# Editing a nanobody against an ArsR family regulator

The target is an ArsR family transcriptional regulator from Deinococcus.

Target sequence: MSPHEQQYARRTARGTLLAHLYRLQDNGLCDPATPRTATRLMLEGLGASGMMPPPDLALNSLRWLEGAGYVTVEWGLDDHTIYESVTLTQKGIDLYESRDARTREPGLLLQPRR

Starting nanobody, numbered sequentially rather than by an antibody scheme: QVQLVESGGGLVQAGGSLRLSCAASGSISSILVMGWYRQAPGKQRDFLAVININGNTDYADSVKGRFTISRDNAKNTAYLQMNSLKVEDTAVYYCAAAVGKNGFAIYWGQGTQVTVSS

Predicted starting complex, target first:
Amino acid sequence: MSPHEQQYARRTARGTLLAHLYRLQDNGLCDPATPRTATRLMLEGLGASGMMPPPDLALNSLRWLEGAGYVTVEWGLDDHTIYESVTLTQKGIDLYESRDARTREPGLLLQPRR
Amino acid sequence: QVQLVESGGGLVQAGGSLRLSCAASGSISSILVMGWYRQAPGKQRDFLAVININGNTDYADSVKGRFTISRDNAKNTAYLQMNSLKVEDTAVYYCAAAVGKNGFAIYWGQGTQVTVSS
Repeated sequence: MSPHEQQYARRTARGTLLAHLYRLQDNGLCDPATPRTATRLMLEGLGASGMMPPPDLALNSLRWLEGAGYVTVEWGLDDHTIYESVTLTQKGIDLYESRDARTREPGLLLQPRR
Repeated sequence: QVQLVESGGGLVQAGGSLRLSCAASGSISSILVMGWYRQAPGKQRDFLAVININGNTDYADSVKGRFTISRDNAKNTAYLQMNSLKVEDTAVYYCAAAVGKNGFAIYWGQGTQVTVSS
């Protein structure tokens, strides 16, 4: 895979995760006050239907989203290879809801909302 | 397009058991996740349990060891077995599901009342 294709894949995966988390949280399935492994199992369930990036890319995308301040991740053990929950921050919610998310955050690609 | 209907609620004495059912009907493609929640009067809705399409489960700490979630994929139904019930478990119990194949939508049931008396 070329460097350009790899960068496109990373940006797409980041956007896919942001959108999934927004929908789960906005519809009440993943409340920040709710036990955290529910988020992991919900994302795993989406993955069974091919709606998630490959596991390593999904994990790296979560790390990127956390570092950029769009999500808070509850990591399991020492090396951030297992997560228990993921919650959108207000910054993440605002980005997803913005009309110009692509311009504001070039590190990810959101599919057009319909 | 998809409807979720809870059943099995009712009045039960503390220490007793109930089994709730959540049946999905309509234009069902894939049920990716099913979960149970409850809301007591004057409180926010609480998560209880989740089961995904792979059969993996998790529970809120407050119900671990007492509640068990399961699903019957052929019937598009999730169950919540509730044992050792306490007065504090009194609430309206709701099920929810994420359903889809090339995208997903989230559906909620109307709720079933569980009342635990001392």

All structures and outcomes here are computed, so every statement about binding is a prediction, not a measurement.

## CDR1, CDR2 and their neighbours

What does p.Leu32Tyr/p.Gly100Leu do to the starting nanobody? It is predicted to weaken binding greatly. In CDR1, Leu32 packs against the target's Leu46 and Met51, whereas tyrosine meets Ser49 and Met51. Leu100 in CDR3 finds no steady partner, and the binder's Phe104 leaves target His20. Lost hydrophobic packing may matter, but either edit could be responsible.

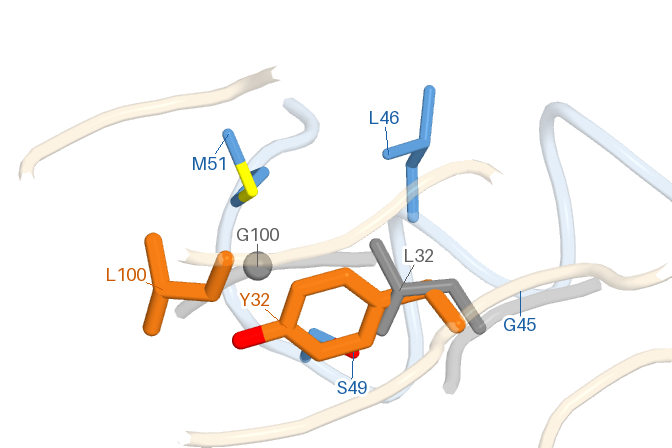
The p.Leu32Tyr/p.Gly100Leu site near target Leu46, Ser49 and Met51, with old side chains gray, new ones orange and target residues blue. Dashes in these pictures mark polar contacts in a single prediction; a bond that most other predictions lack is treated as absent in the text.

How does p.Asn52Trp/p.Lys101Ile compare with the start? It ranks far lower and cannot be placed confidently on the target. Asn52 in CDR2 normally hydrogen-bonds to the target's Glu44 and Leu41 backbone, while Lys101 in CDR3 only grazes the surface. Crowding by tryptophan is a plausible cause, though this trial cannot separate the edits.

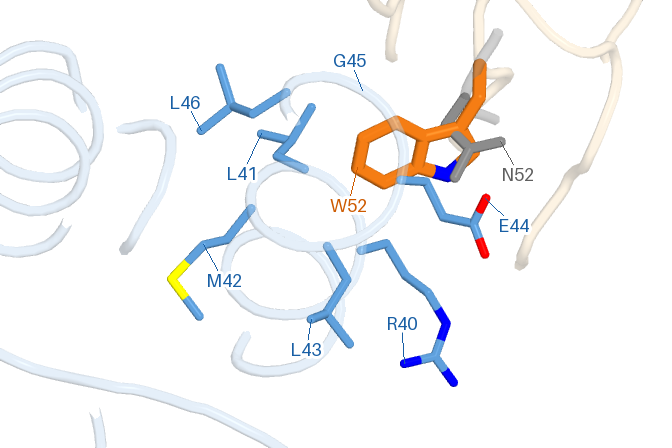
The p.Asn52Trp edit beside target Leu41, Glu44 and Gly45.

What follows from p.Asn54Asp/p.Asn56Thr, both in CDR2? Binding is predicted to weaken sharply, and no reliable pose emerges. In the starting design, Asn56 hydrogen-bonds to target Glu44 and Asn54 lies at that residue's fringe. Threonine may be too short to keep the bond, and aspartate may repel the glutamate.

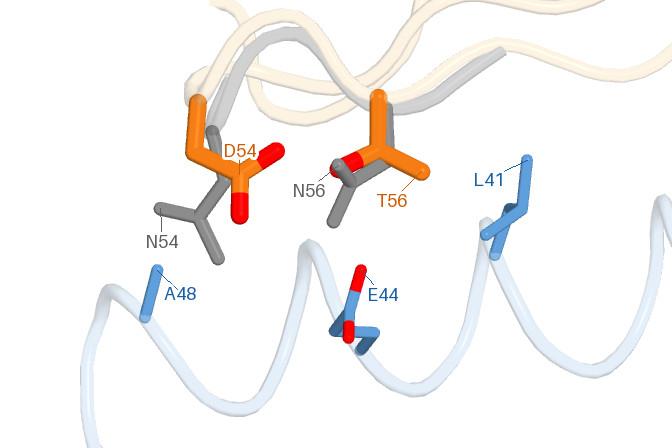
The p.Asn54Asp/p.Asn56Thr variant laid onto the earlier pose, near target Leu41, Glu44 and Ala48.

And p.Thr57Ile, next along CDR2? This edit ranks higher and gives the best design so far. Threonine and isoleucine both just brush target Leu41, but the binder's neighbouring Asn56 now packs against that leucine. The benefit may be indirect, through a better-seated loop.

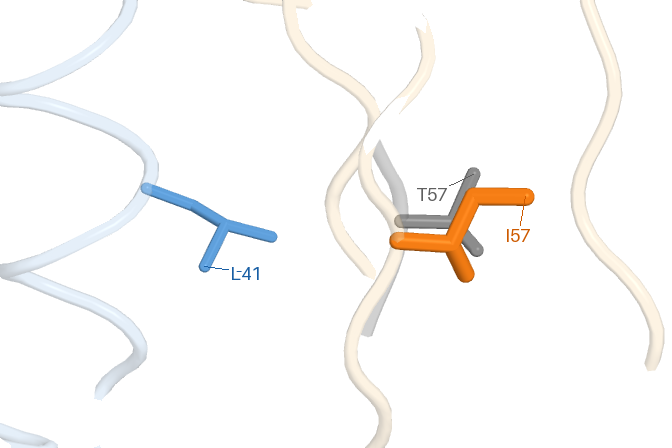
The p.Thr57Ile edit beside target Leu41.

## The Arg23, Leu46 and Met51 surface

With Ile57 in place, what is the effect of p.Phe104Val in CDR3? It is predicted to weaken binding severely. Phe104 spans the target's His20, Arg23, Leu46 and Met51, and its backbone hydrogen-bonds to Arg23. Valine keeps only Leu46, suggesting that a small hydrophobic side chain cannot cover this broad patch.

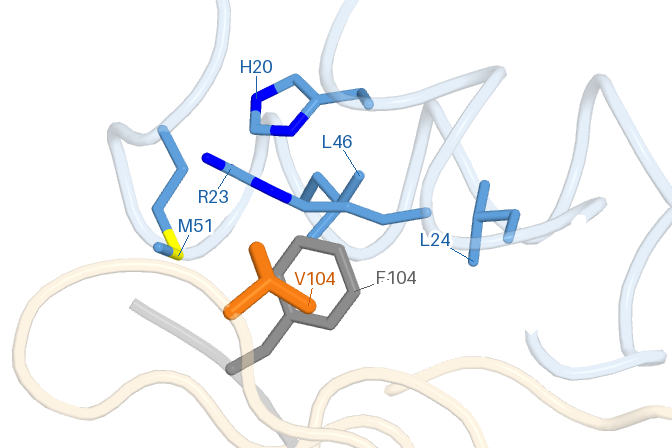
The p.Phe104Val edit among target His20, Arg23, Leu46 and Met51.

Where does p.Ile53Leu/p.Phe104Ile rank? Far below the best design so far, with its placement uncertain. Ile53 in CDR2 had only slight contact with target Gly45 and Ala48. Given the valine result, losing the ring at 104 is the likelier cause, although Leu53 is not tested alone.

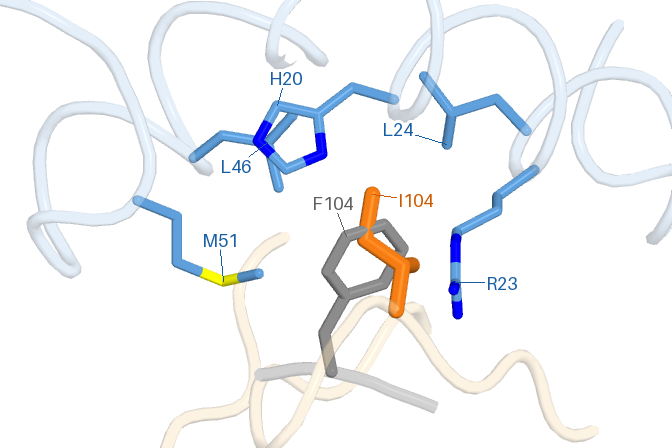
The p.Phe104Ile edit near target His20, Arg23, Leu46 and Met51.

How does CDR1 respond to p.Leu32Gln? The design ranks much lower and has no trustworthy pose. Leu32 had rested on target Leu46. Glutamine is similar in size but ends in an amide, which is probably costly to bury against a hydrocarbon side chain.

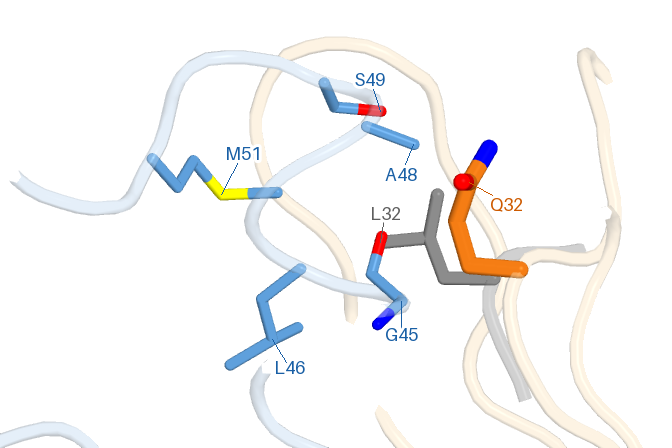
The p.Leu32Gln variant laid onto the earlier pose, near target Leu46, Ser49 and Met51.

What happens with p.Gly103Asp in CDR3? It is predicted to strengthen binding, and Asp103 joins Ile57 in the best design so far. Glycine merely skims target Met51, while aspartate forms a salt bridge with target Arg23. That charge pair, right beside the binder's Phe104, probably explains the gain.

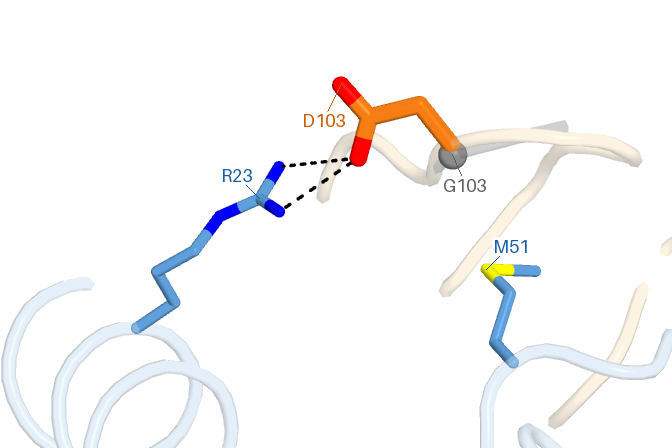
The p.Gly103Asp edit with target Arg23 and Met51.

## The Leu24, Leu29 and Met42 patch and its surroundings

How does p.Val33Tyr/p.Ile106Val fare? It ranks far lower. In CDR1, Tyr33 extends valine's contact with target Met42 to Leu24 and Leu29. In CDR3, Val106 keeps isoleucine's contacts with target Asn27 and Leu29 but loses Leu24. The binder's Phe104 picks up that leucine, and its Leu32 reaches target Met51. With so much added packing, the contacts do not readily explain the drop.

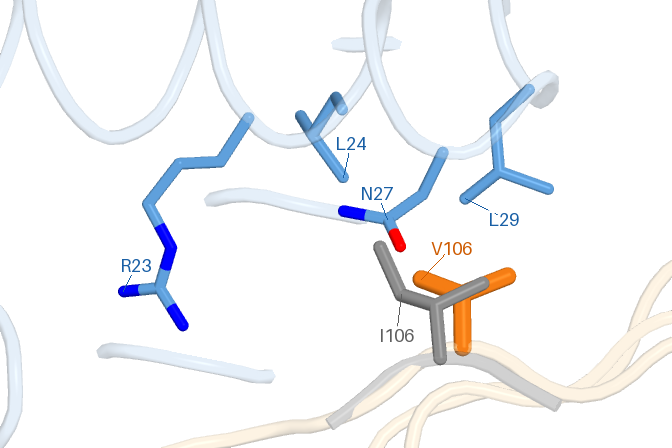
The p.Ile106Val edit near target Leu24, Asn27 and Leu29.

What about introducing two tyrosines, p.Asp58Tyr/p.Phe104Tyr? The pair is predicted to weaken binding. Asp58 in CDR2 scarcely meets the target here, whereas Tyr58 packs on its Pro35, Thr37 and Ala38. Tyr104 retains the phenylalanine's contacts and adds a hydrogen bond to target His20. These gains do not account for the result, and neither edit can be singled out.

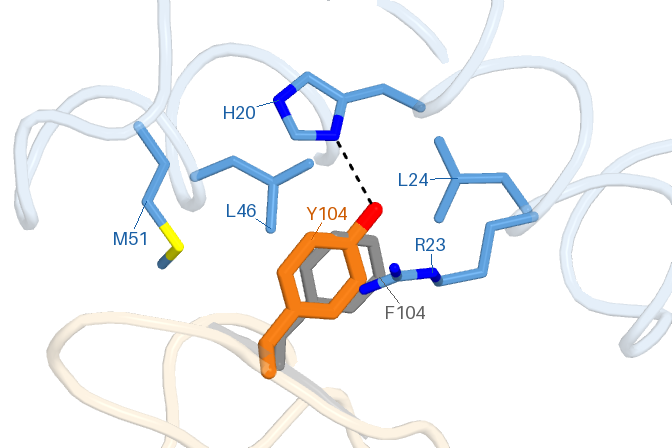
The p.Phe104Tyr edit among target His20, Arg23, Leu46 and Met51.

What does p.Val33Tyr do alone? It ranks lower, though less drastically than when paired with Val106. The ring again reaches beyond target Met42 to Leu24 and Leu29, but the binder's Leu32 comes off target Leu46. In this setting, accommodating tyrosine may disturb the adjacent packing.

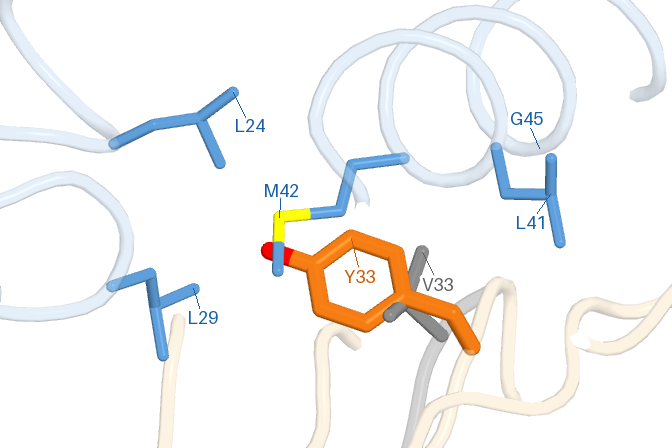
The p.Val33Tyr edit with target Leu24, Leu29 and Met42.

How does p.Leu32Met compare with the best design so far? Binding is predicted to weaken. Leucine touches target Leu46 and Ser49, and methionine adds Gly45 and Met51. Its flexible chain may cost more to hold still than the extra contact repays. Together with the glutamine and tyrosine trials, this suggests a preference for a compact, branched hydrophobe.

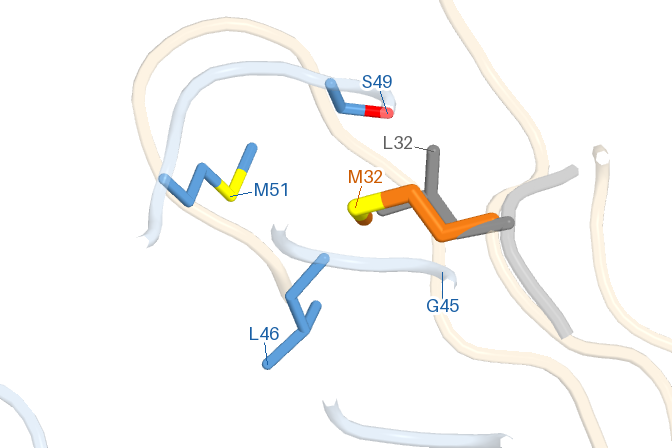
The p.Leu32Met edit near target Gly45, Leu46, Ser49 and Met51.

## CDR2 and CDR3 along the target's helices

What comes of p.Lys101Arg in CDR3? The ranking is essentially unchanged, and lysine stays. Lys101 hydrogen-bonds through its backbone to target Ser49, while Arg101 only brushes Ser49 and Met51. That bond seems to contribute little, and swapping one positive side chain for another is tolerated.

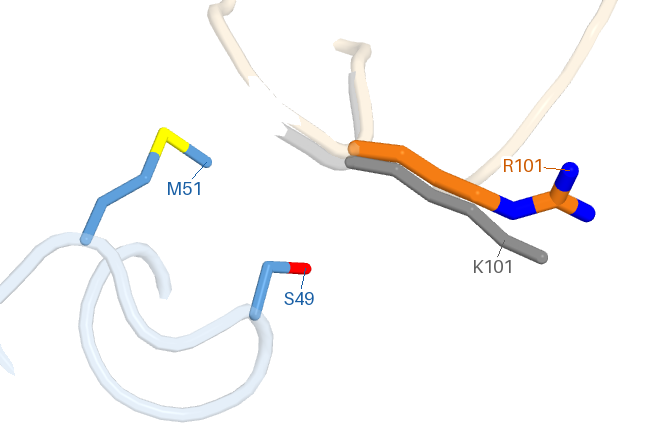
The p.Lys101Arg edit beside target Ser49 and Met51.

What does the amide-to-acid edit p.Asn52Asp do? It is predicted to weaken binding greatly. Asn52's hydrogen bonds to the target's Glu44 and Leu41 backbone disappear, leaving aspartate against Gly45 and Ala48. Elsewhere, binder Asn56 loses its bond to Glu44, and framework Tyr37 its bond to the target's Leu29 backbone. A carboxylate cannot donate hydrogen bonds and probably repels Glu44, which would explain why such a small change in shape costs so much.

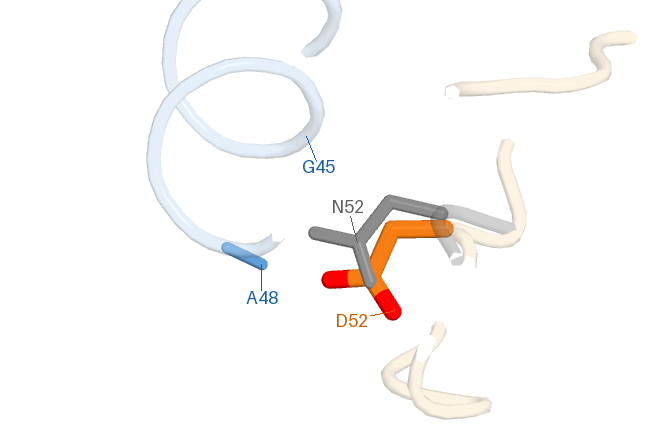
The p.Asn52Asp edit near target Gly45 and Ala48, with the old binder laid onto the new pose.

Where does p.Asn52Tyr/p.Phe104Leu land? It ranks far lower, without a dependable pose. The edits remove both the amide that bonds to target Leu41 and Glu44 and the ring that covers target His20, Arg23, Leu46 and Met51. Each position has proved sensitive alone, so both may contribute.

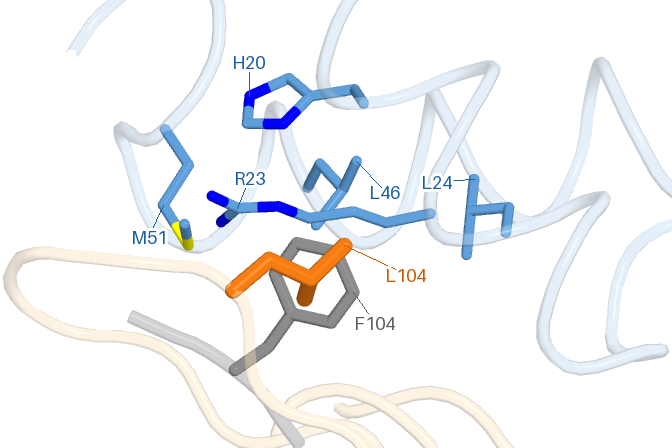
The p.Phe104Leu edit near target His20, Arg23, Leu46 and Met51.

What is the effect of p.Asp103Thr? The edit is predicted to weaken binding. The salt bridge to target Arg23 gives way to a glancing contact, and the design falls behind even though binder Asp58 gains a salt bridge to target Arg36. Since glycine and threonine both trail aspartate, negative charge appears to be what helps here.

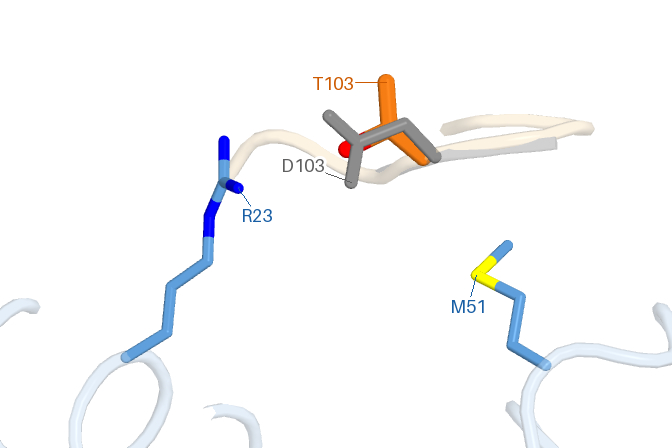
The p.Asp103Thr edit with target Arg23 and Met51.

## Around the base of CDR3

How does p.Asn102Asp/p.Ile106Val rank? About level with the best design so far, which is retained. Binder residue 102 hardly meets target Met51 in either form. Val106 keeps target Asn27 and Leu29 but gives up Leu24, which the binder's Phe104 takes over, perhaps compensating. Valine at 106 is therefore tolerable in at least this combination.

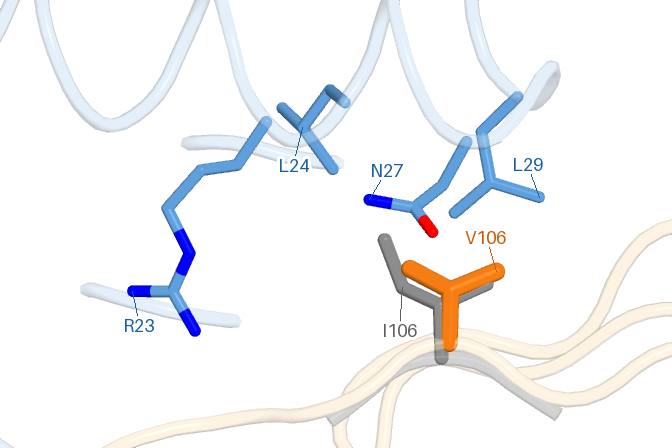
The p.Ile106Val edit beside target Leu24, Asn27 and Leu29.

What results from p.Lys101Gln/p.Ile106Tyr? Binding is predicted to weaken considerably. Gln101 loses the backbone bond to target Ser49. Tyr106 leaves target Asn27, keeps Leu24 and Leu29, and reaches Arg23, Leu41 and Met42, while the whole pose shifts. Arg101 lost the same bond without penalty, so an oversized ring at 106 is the likelier cause, though it is not isolated.

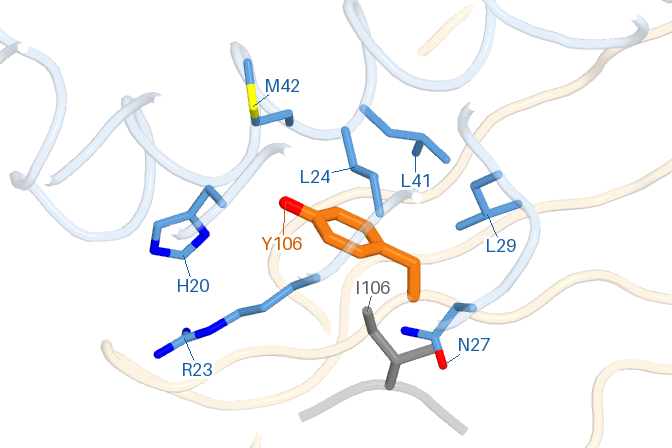
The p.Ile106Tyr edit among target Arg23, Leu24, Leu29, Leu41 and Met42.

And what does p.Val33Tyr/p.Ala98Ile do? It is predicted to strengthen binding, and both edits are kept. Ala98 in CDR3 has no steady target contact, but Ile98 packs on Leu24, Leu29 and Met42. Tyr33 now lies against target Leu41 and Met42. Binder Leu32 gains target Gly45, while Tyr37 loses its bond to the target's Leu29 backbone.

Because Tyr33 alone ranks lower, the gain depends on Ile98. Isoleucine may fill the hydrophobic patch better and steer the ring toward Leu41. Without a trial of Ile98 alone, it is unclear whether tyrosine helps at all.

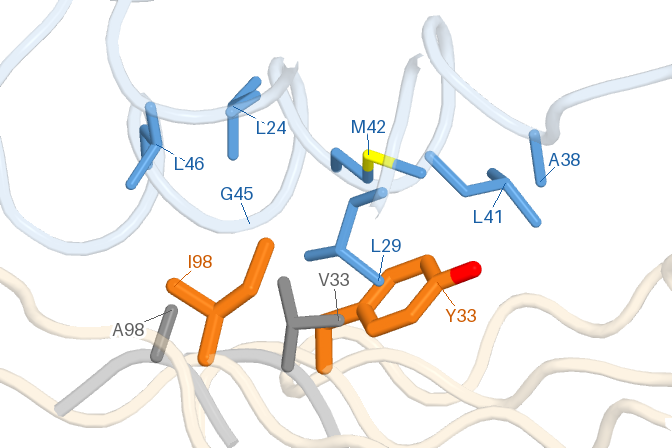
The p.Val33Tyr/p.Ala98Ile edits with target Leu24, Leu29, Leu41 and Met42.

## What this target wants from a binder

The best design overall carries p.Val33Tyr/p.Thr57Ile/p.Ala98Ile/p.Gly103Asp. It ranks far higher than the start, and its predicted interface is confident.

Final sequence: QVQLVESGGGLVQAGGSLRLSCAASGSISSILYMGWYRQAPGKQRDFLAVININGNIDYADSVKGRFTISRDNAKNTAYLQMNSLKVEDTAVYYCAAIVGKNDFAIYWGQGTQVTVSS

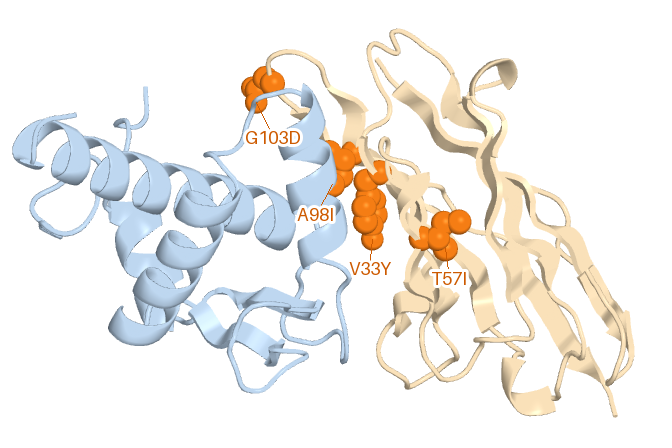
The final complex, with the target pale blue, the binder pale orange and the side chains that differ from the start as orange spheres.

The predictions favor a close hydrophobic fit in the centre. Binder Phe104 supplies a broad ring over target His20, Arg23, Leu46 and Met51, and Leu32 a branched side chain against target Leu46. Ile98, accompanied by Tyr33, covers the target's Leu24, Leu29 and Met42 patch, with a modest aliphatic residue at 106 alongside. Framework Tyr37, Phe47 and Trp108 also pack on the target, though no trial tests them.

Around this core, the predictions favor matched polar groups: neutral hydrogen-bond donors at binder positions 52 and probably 56 for target Glu44, and an acid at 103 for target Arg23. Isoleucine at 57 seems to help indirectly.

They disfavor an acid at 52, a smaller aliphatic residue at 104, a polar or more flexible one at 32, tyrosine at 33 without Ile98, and probably bulky rings at 52 or 106. Extra contact alone is a poor guide, since several designs touch more of this target and still rank lower.